The binder covered a surface of a gammaproteobacterial phosphoglycolate phosphatase formed by several helices and their neighbouring loops, where aromatic and aliphatic side chains lay among charged ones.

Target sequence: MSIQCVLFDLDGTLLDTSYDFAYALNQTCRHYEQQPLRYQDIRKTVSQGGLAMTQLAFPGLEGEELEARRQFFLDVYFKNIDHHTRVFPGLEAGLAEIAQKNLNWGIVTNKPGWLTEKLLENISFPSKPLSVISGDTLSVRKPHPEPLLLAAQQCGAEPENCIYIGDHPRDIEAGINAGMQTGAAMFGYLPEGAQETAWPANHFFETPIEITHFIREQL

Starting binder sequence: MVLEELRKYISEKGSKEVEYIYDYYLRQVLKKYGKESVEELTDEELQELLDAVKKQYEGHPDDF

In silico complex, binder last:
Amino acid sequence: MSIQCVLFDLDGTLLDTSYDFAYALNQTCRHYEQQPLRYQDIRKTVSQGGLAMTQLAFPGLEGEELEARRQFFLDVYFKNIDHHTRVFPGLEAGLAEIAQKNLNWGIVTNKPGWLTEKLLENISFPSKPLSVISGDTLSVRKPHPEPLLLAAQQCGAEPENCIYIGDHPRDIEAGINAGMQTGAAMFGYLPEGAQETAWPANHFFETPIEITHFIREQL
Amino acid sequence: MVLEELRKYISEKGSKEVEYIYDYYLRQVLKKYGKESVEELTDEELQELLDAVKKQYEGHPDDF
Repeated sequence: MSIQCVLFDLDGTLLDTSYDFAYALNQTCRHYEQQPLRYQDIRKTVSQGGLAMTQLAFPGLEGEELEARRQFFLDVYFKNIDHHTRVFPGLEAGLAEIAQKNLNWGIVTNKPGWLTEKLLENISFPSKPLSVISGDTLSVRKPHPEPLLLAAQQCGAEPENCIYIGDHPRDIEAGINAGMQTGAAMFGYLPEGAQETAWPANHFFETPIEITHFIREQL
Repeated sequence: MVLEELRKYISEKGSKEVEYIYDYYLRQVLKKYGKESVEELTDEELQELLDAVKKQYEGHPDDF
């Protein structure tokens, strides 16, 4: 059985979004007259989402005030969504290999559809993804397999001929639940403690260029 | 009636973000129901659109 379709998580796998989240969160801190957070502390929290990042900045805040600050943070992120965000260095060549080999590929993310669309407006890929599944495309999200199954269908591939690559244990779970091969992007926004646990992934990529080597040499 | 409520909500928020969210979800709803303009949507379909816009603008989903 050979892989004919490559599916990527977005944040922390395909795109390095952490700097734009850090900018937006620290603009939010500035707005509320608080000192900025360290980039590395924000980076560790990205995979937990906007609420978690807002709570990191404003510990103990809850209710309507927390929600208002979360809304402010995400509005700043929206306005500046692509200021620093690019394909991870080393992975760009992998996307070029996908295009050259005429492989099918797609994106499956829990990111909201309107933010996904806004982000991708200004990102140029060597070939267009055949599928972009966002967190609200369906009524369920990763780790549920349905988003991945829809992506495989849109790419014209059977699940067993797909690999899903992501930077969170829920991505590996989603891929297993979908009957796909799985790749762990260990360079991404790993949740606290994740490196100390065994991931049941088929492949482990310590750097973005290892994904490129995989595509070039094994697909 | 729901169309008037929807237009009032967008107008009162008045931000580029809510306009972008509205445009995005309008396109999804139009495609879902095979329609070409917001005026063709039933009140039930318009309520689905309004609910989606409110959820995203006011609730901003958390996962990435």

All structures were modelled, and every outcome reflects a computed assessment of the interface, not a measured affinity.

In the starting model, the binder's second helix lay across target Phe78, Trp114 and Glu117, and its C-terminal loop reached target Phe21, Gly50 and Arg141. Each mutant was made from, and compared with, the baseline, meaning the best design up to that point.

## Mutant 1: Tyr24Trp

Tyr24Trp, in the binder's second helix, greatly reduced predicted binding. The tyrosine had rested against target Gly113, Trp114 and Glu117, whereas the mutant could not be placed reliably on the target. The larger indole may have fitted poorly against this helical surface. The edit was discarded.

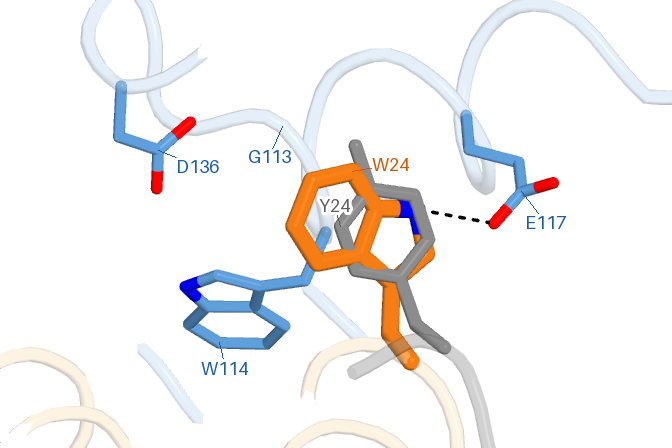
Binder Tyr24Trp is shown with target Gly113, Trp114, Glu117 and Asp136, with the old side chain gray, the new one orange and target residues blue. Throughout, dashed lines are the polar contacts of just the one model drawn; the description keeps to bonds found in a majority of the models.

## Mutant 2: Tyr24Trp and Asp62Ser

Tyr24Trp combined with Asp62Ser scored far below the baseline, and neither was kept. In the binder's C-terminal loop, Asp62 had formed a salt bridge with target Arg70, touched Leu51 and shared a backbone hydrogen bond with Gly50. No dependable binding mode emerged. Since Tyr24Trp alone had done the same, the serine's effect remained unknown.

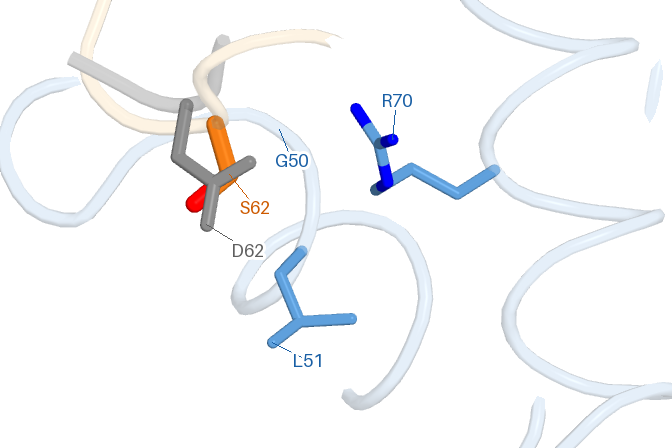
Binder Asp62Ser is shown with target Gly50, Leu51 and Arg70.

## Mutant 3: Phe64Leu

Phe64Leu, at the binder's C-terminus, improved predicted binding and was carried forward. The phenylalanine had contacted target Phe21, Gly49, Gly50, Met53, Leu74 and Pro112, while the leucine kept only Phe21 and Leu74. A smaller, branched side chain may have settled more easily into this hydrophobic pocket despite touching less of it.

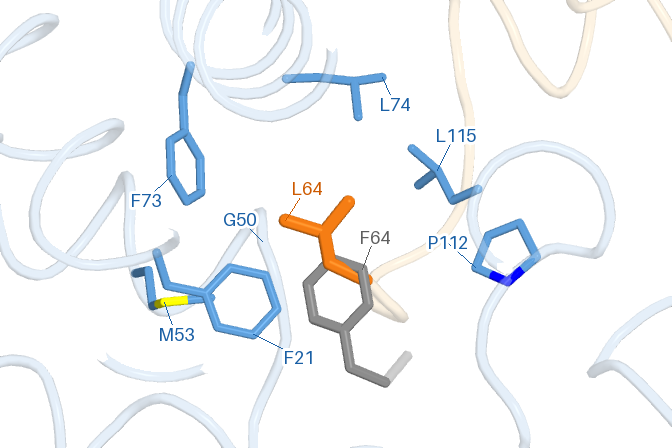
Binder Phe64Leu is shown with target Phe21, Gly50, Met53, Phe73, Leu74, Pro112 and Leu115.

## Mutant 4: Arg27Gln

Arg27Gln, in the second helix, was predicted to be highly damaging. The arginine had formed a salt bridge with target Glu117, but the shorter, neutral glutamine made no lasting contact with the target. Loss of the charge pair was the likely cause, and Arg27 was retained.

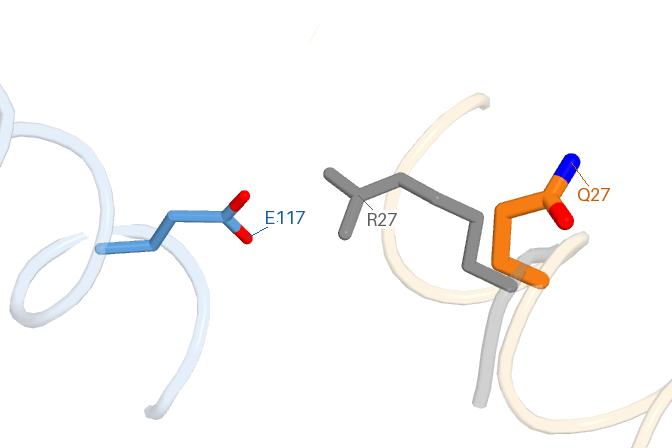
Binder Arg27Gln is shown with target Glu117.

## Mutant 5: Val53Ile and Glu58Asp

Together, Val53Ile and Glu58Asp in the third helix outperformed the baseline in silico, and both were adopted. Neither residue at binder position 53 engaged the target consistently. Glu58 had only grazed target Glu67, Arg70 and Gln71, and the shorter aspartate made no persistent contact. The contacts did not explain the gain, and neither edit could be credited alone.

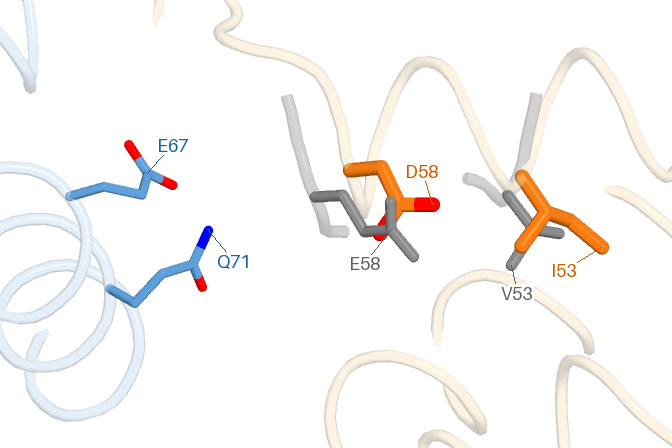
Binder Glu58Asp and Val53Ile are shown with target Glu67 and Gln71.

## Mutant 6: Gln56Asn

Predicted binding was reduced by Gln56Asn, also in the third helix. Both amides lay against target Trp114 and hydrogen-bonded to it, but the mutant lost the bond between the backbone of binder Gly59 and target Arg70. Reaching Trp114 with a shorter side chain may have displaced the end of the helix. Gln56 stayed.

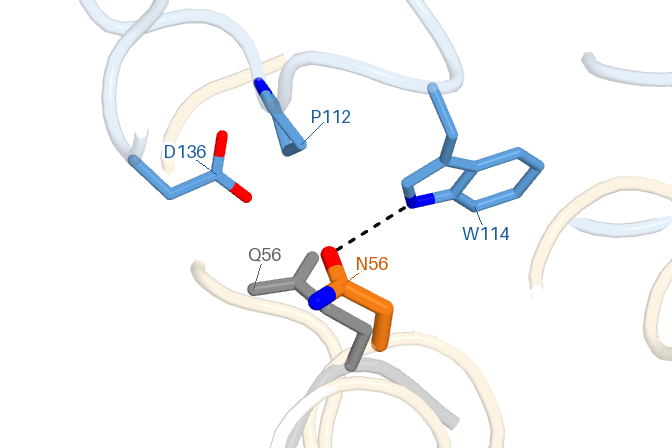
Binder Gln56Asn is shown with target Pro112, Trp114 and Asp136.

## Mutant 7: Ile21Met and Leu64Phe

Ile21Met, in the second helix, paired with the reversion Leu64Phe underperformed in silico and was dropped. Methionine contacted target Trp114, as isoleucine had. The phenylalanine reached target Tyr77 and Leu115 but lacked the leucine's contact with Phe21 and its backbone hydrogen bond to Lys111. New contacts elsewhere, including binder Gln56 against target Pro112, did not compensate. The result agreed with the earlier preference for leucine, although the methionine may have contributed.

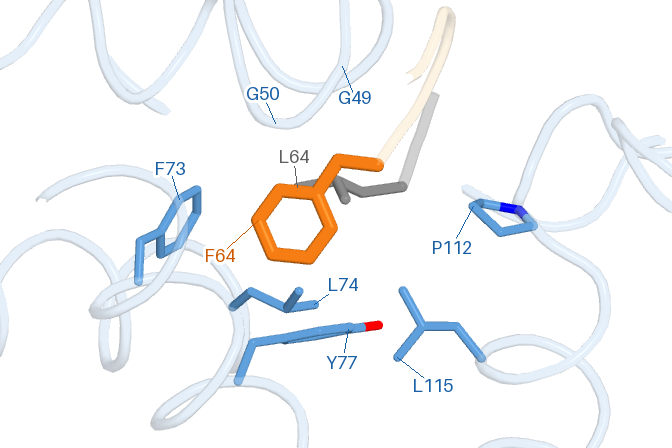
Binder Leu64Phe is shown with target Gly49, Gly50, Phe73, Leu74, Tyr77, Pro112 and Leu115.

## Mutant 8: Gly59Lys

Gly59Lys, at the end of the third helix, was predicted to be advantageous and entered the baseline. The glycine backbone had hydrogen-bonded to target Arg70, whereas the lysine had no stable target contact and the binder shifted. Binder Glu17 left the like-charged target Asp75 and formed a salt bridge with Arg70, though it now lay near Glu67. Binder Lys16 met target Asp75, and binder Tyr20 parted from target Lys118. The benefit was probably indirect, arising from better charge pairing along the second helix.

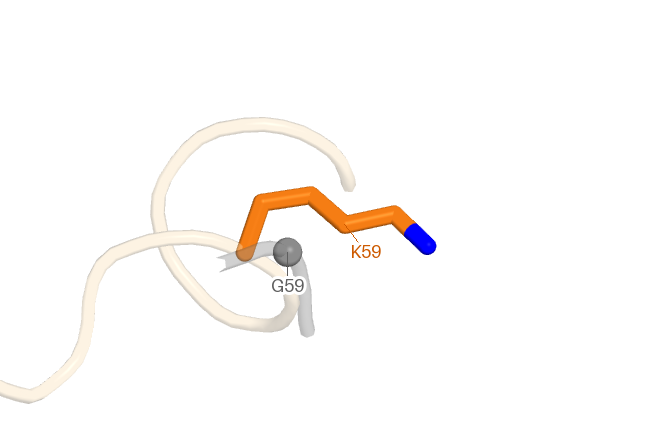
Binder Gly59Lys is shown with the old binder laid onto the new pose and no target residue close enough to be drawn.

## Mutant 9: Val29Phe

Val29Phe, in the second helix, left predicted binding essentially unchanged. Neither side chain made sustained contact with the target, which probably explained why the added bulk was tolerated. The baseline kept its valine.

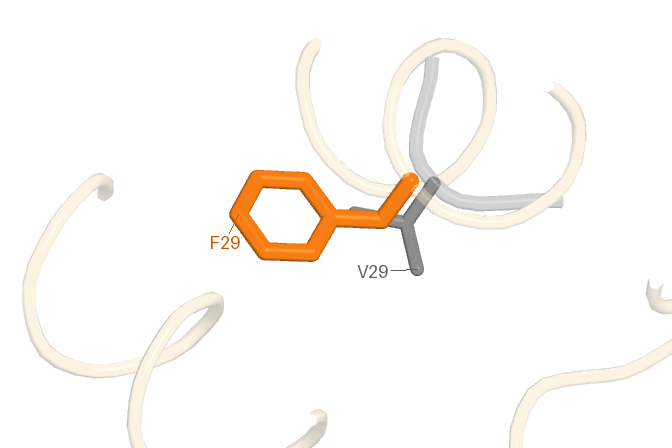
Binder Val29Phe is shown with no target residue close enough to be drawn.

## Mutant 10: Ser15Leu

Ser15Leu, in the loop before the second helix, scored far below the baseline and was rejected. The serine had only brushed target Gln71, and the leucine found no lasting partner. The binder moved, however, so that its Glu17 lost target Arg70 and returned to the vicinity of Asp75, while its Lys16 left Asp75. This reversed the charge pairing seen with Gly59Lys, suggesting that the small, polar serine helped position the helix.

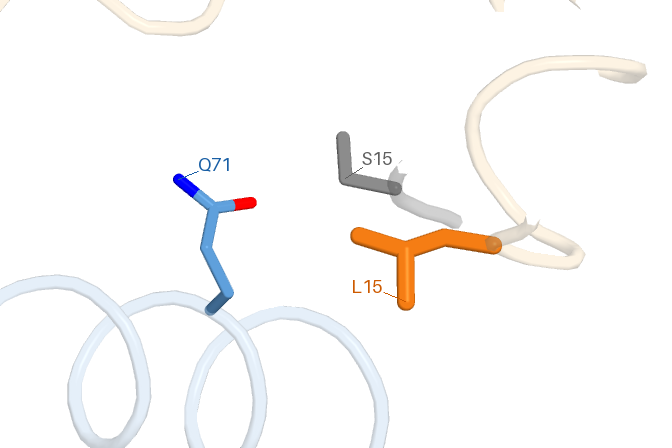
Binder Ser15Leu is shown with target Gln71.

## Mutant 11: Asp62Ser and Leu64Gly

Asp62Ser with Leu64Gly sharply reduced predicted binding, and the pair was discarded. The serine lost the aspartate's backbone bond to target Gly50 and its contact with Leu51. Glycine, lacking a side chain, could not replace the leucine's packing against target Phe21, Gly50 and Phe73. Binder Pro61 also lost its backbone bond to target Arg70, and binder Asp63 its salt bridge with target Arg141. The whole loop appeared to loosen, but the edits' separate shares were unresolved.

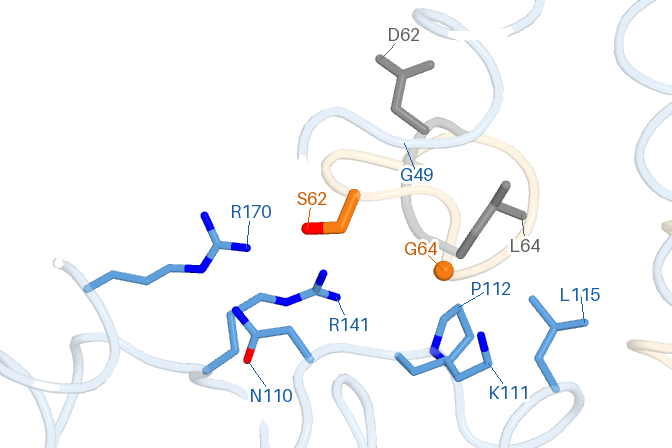
Binder Leu64Gly and Asp62Ser are shown with target Gly49, Asn110, Lys111, Pro112, Leu115, Arg141 and Arg170.

## Mutant 12: Glu17Tyr

Glu17Tyr, near the start of the second helix, underperformed by a wide margin in silico. The tyrosine preserved packing against target Gln71, Leu74 and Trp114, but not the salt bridge with Arg70 or the hydrogen bond to Gln71. The binder shifted, and its Asp63 replaced Asp62 in bonding to the backbone of target Gly50. The carboxylate's partnerships apparently outweighed any repulsion from target Glu67, and Glu17 was kept.

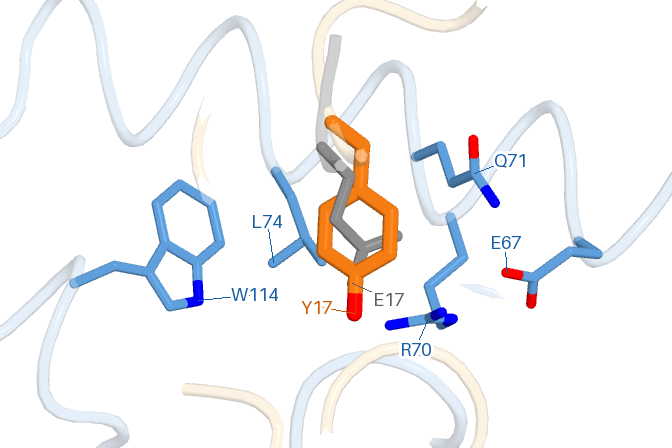
Binder Glu17Tyr is shown with target Glu67, Arg70, Gln71, Leu74 and Trp114.

## Mutant 13: Tyr20Arg

Tyr20Arg, in the second helix, improved predicted binding and was carried forward. The tyrosine's hydrogen bond to target Asp75 became a salt bridge, while contact with Phe78 and Trp114 was preserved. Arginine probably suited this spot because it could lie against the aromatic rings and still offer the aspartate a positive charge. Elsewhere, binder Tyr25 gained packing against target Asp136, and binder Gln56 lost its packing against target Trp114.

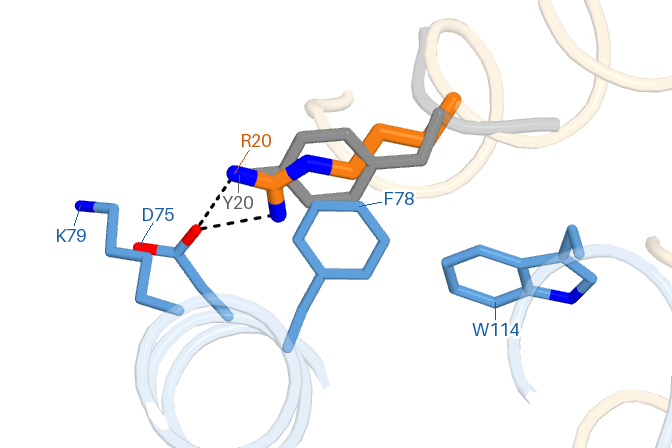
Binder Tyr20Arg is shown with target Asp75, Phe78, Lys79 and Trp114.

## Mutant 14: Tyr24Arg

Tyr24Arg was predicted to be severely damaging and was not adopted. The arginine still lay against target Gly113 and Trp114, and it formed salt bridges with Glu117 and Asp136, so the contacts did not account for the loss. Taken with Tyr24Trp, the result suggested that this site favored the particular size and shape of tyrosine.

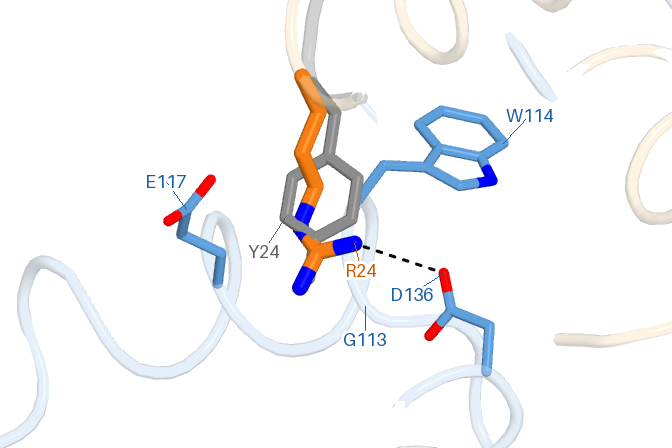
Binder Tyr24Arg is shown with target Gly113, Trp114, Glu117 and Asp136.

## Mutant 15: Ser15Leu and Leu64Tyr

The combination of Ser15Leu and Leu64Tyr scored far below the baseline and was set aside. Ser15 had lightly touched target Gln71, and Leu64 had nestled against target Phe21, Gly49, Gly50 and Phe73. The mutant's placement was too uncertain for contacts to be assigned. The bulkier, more polar tyrosine may have suited the pocket poorly, but Ser15Leu had already caused a large drop alone.

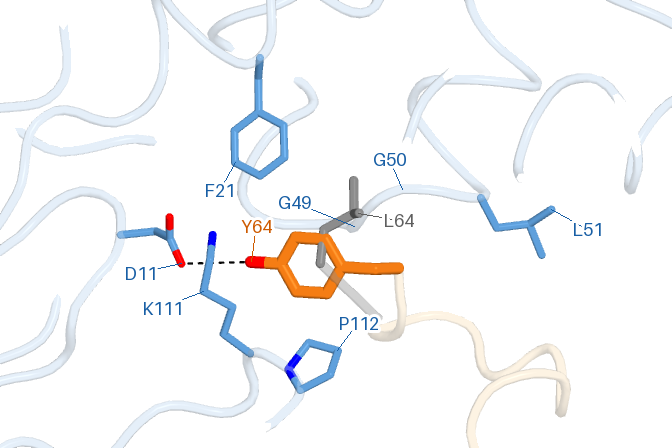
Binder Leu64Tyr is shown with target Asp11, Phe21, Gly49, Gly50, Leu51, Lys111 and Pro112.

## Mutant 16: Glu17Lys

Predicted binding fell steeply with Glu17Lys, so the glutamate remained. It had paired with target Arg70 and hydrogen-bonded to Gln71, whereas the mutant yielded no trustworthy model of the complex. As with Glu17Tyr, removal of the carboxylate was the likely cause, perhaps worsened here by a positive charge near Arg70.

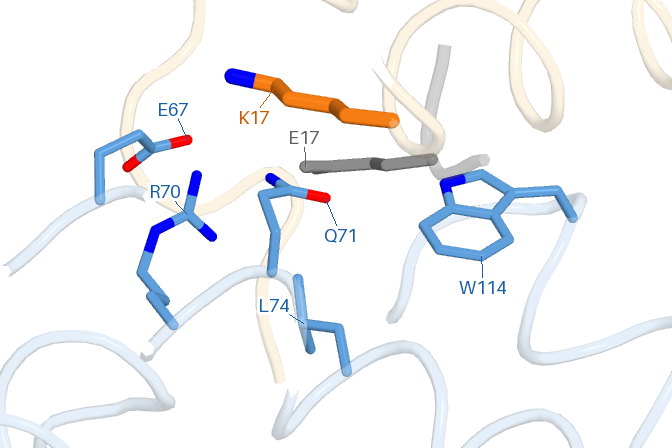
Binder Glu17Lys is shown with target Glu67, Arg70, Gln71, Leu74 and Trp114.

## Mutant 17: Leu64Lys

Leu64Lys markedly underperformed in silico and was discarded. The lysine left the leucine's pocket at target Phe21, Gly49, Gly50 and Phe73, and only skimmed Ser47 and Arg170. Binder Pro61 and Asp62 lost their backbone bonds to target Arg70 and Gly50, respectively. The cost of burying a charge probably deprived the loop of its hydrophobic anchor.

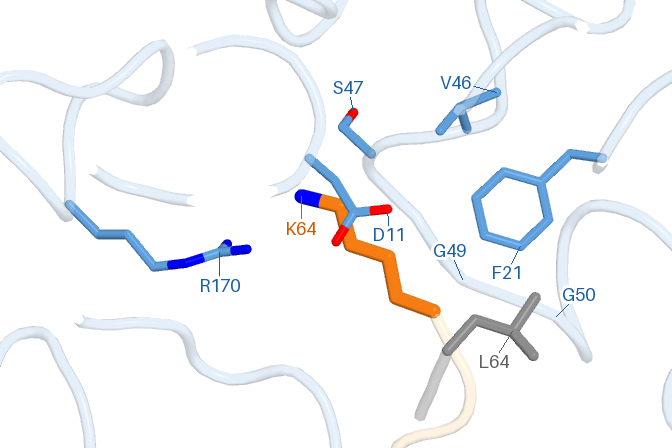
Binder Leu64Lys is shown with target Asp11, Phe21, Val46, Ser47, Gly49, Gly50 and Arg170.

## Mutant 18: Glu17Pro and His60Phe

Glu17Pro with His60Phe greatly reduced predicted binding, and neither was retained. Proline touched target Gln71 and Asp75 but lacked the glutamate's bonds to Arg70 and Gln71. In the C-terminal loop, phenylalanine lost the histidine's contact with target Arg141. The salt bridge between binder Lys16 and target Asp75 also disappeared. The outcome matched the other replacements of Glu17, although His60Phe may have added to the loss.

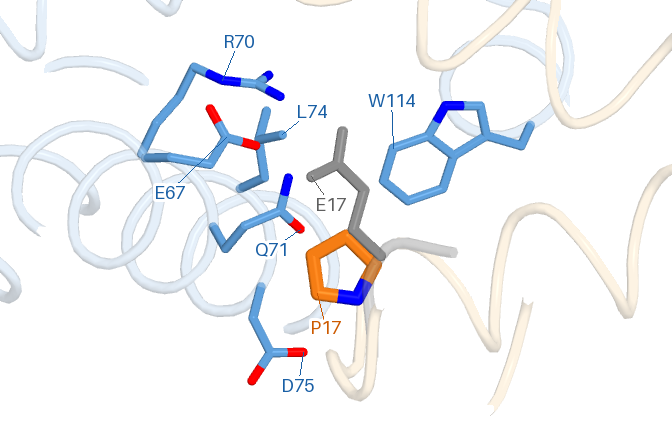
Binder Glu17Pro is shown with target Glu67, Arg70, Gln71, Leu74, Asp75 and Trp114.

## The resulting design

The best design was mutant 13, which carried Tyr20Arg, Val53Ile, Glu58Asp, Gly59Lys and Phe64Leu. It scored far above the starting binder, and its interface was predicted with confidence.

Final binder sequence: MVLEELRKYISEKGSKEVERIYDYYLRQVLKKYGKESVEELTDEELQELLDAIKKQYDKHPDDL

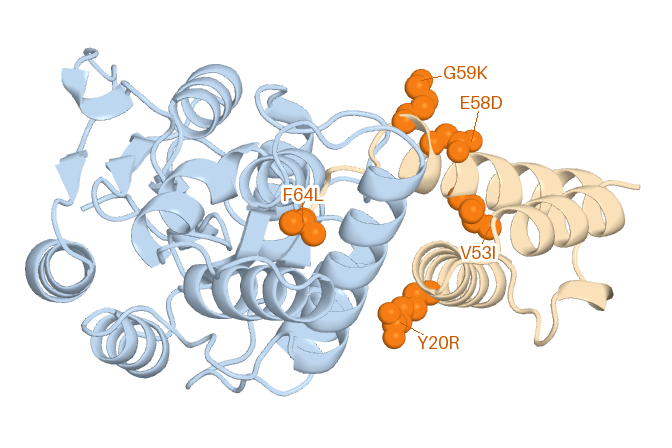
The whole final complex is shown with the target pale blue, the binder pale orange and the side chains that differ from the start as orange spheres.

## What the predictions favored

Along the binder's second helix, the predictions favored charges matched to the target: glutamate at position 17 for Arg70 and Gln71, arginine at 20 for Asp75, and arginine at 27 for Glu117. Between them, tyrosine was preferred at binder position 24, against target Gly113, Trp114 and Glu117. Binder Lys16, Ile21 and Tyr25 contacted target Asp75, Trp114 and Asp136, respectively, but none was tested alone.

In the C-terminal loop, the predictions favored a medium-sized aliphatic residue, leucine, at position 64 for the pocket at target Phe21 and Phe73. This anchor appeared to support the backbone bonds from binder Pro61 and Asp62 to target Arg70 and Gly50, while binder Asp63 paired with target Arg141. Ser15 and Lys59 of the binder seemed to matter through its orientation, and glutamine was preferred to asparagine at position 56.

The predictions argued against removing the charge at binder position 17 or 27, placing tryptophan or arginine at 24, leucine at 15, or lysine or phenylalanine at 64. Extra contacts, even salt bridges, did not by themselves improve predicted binding.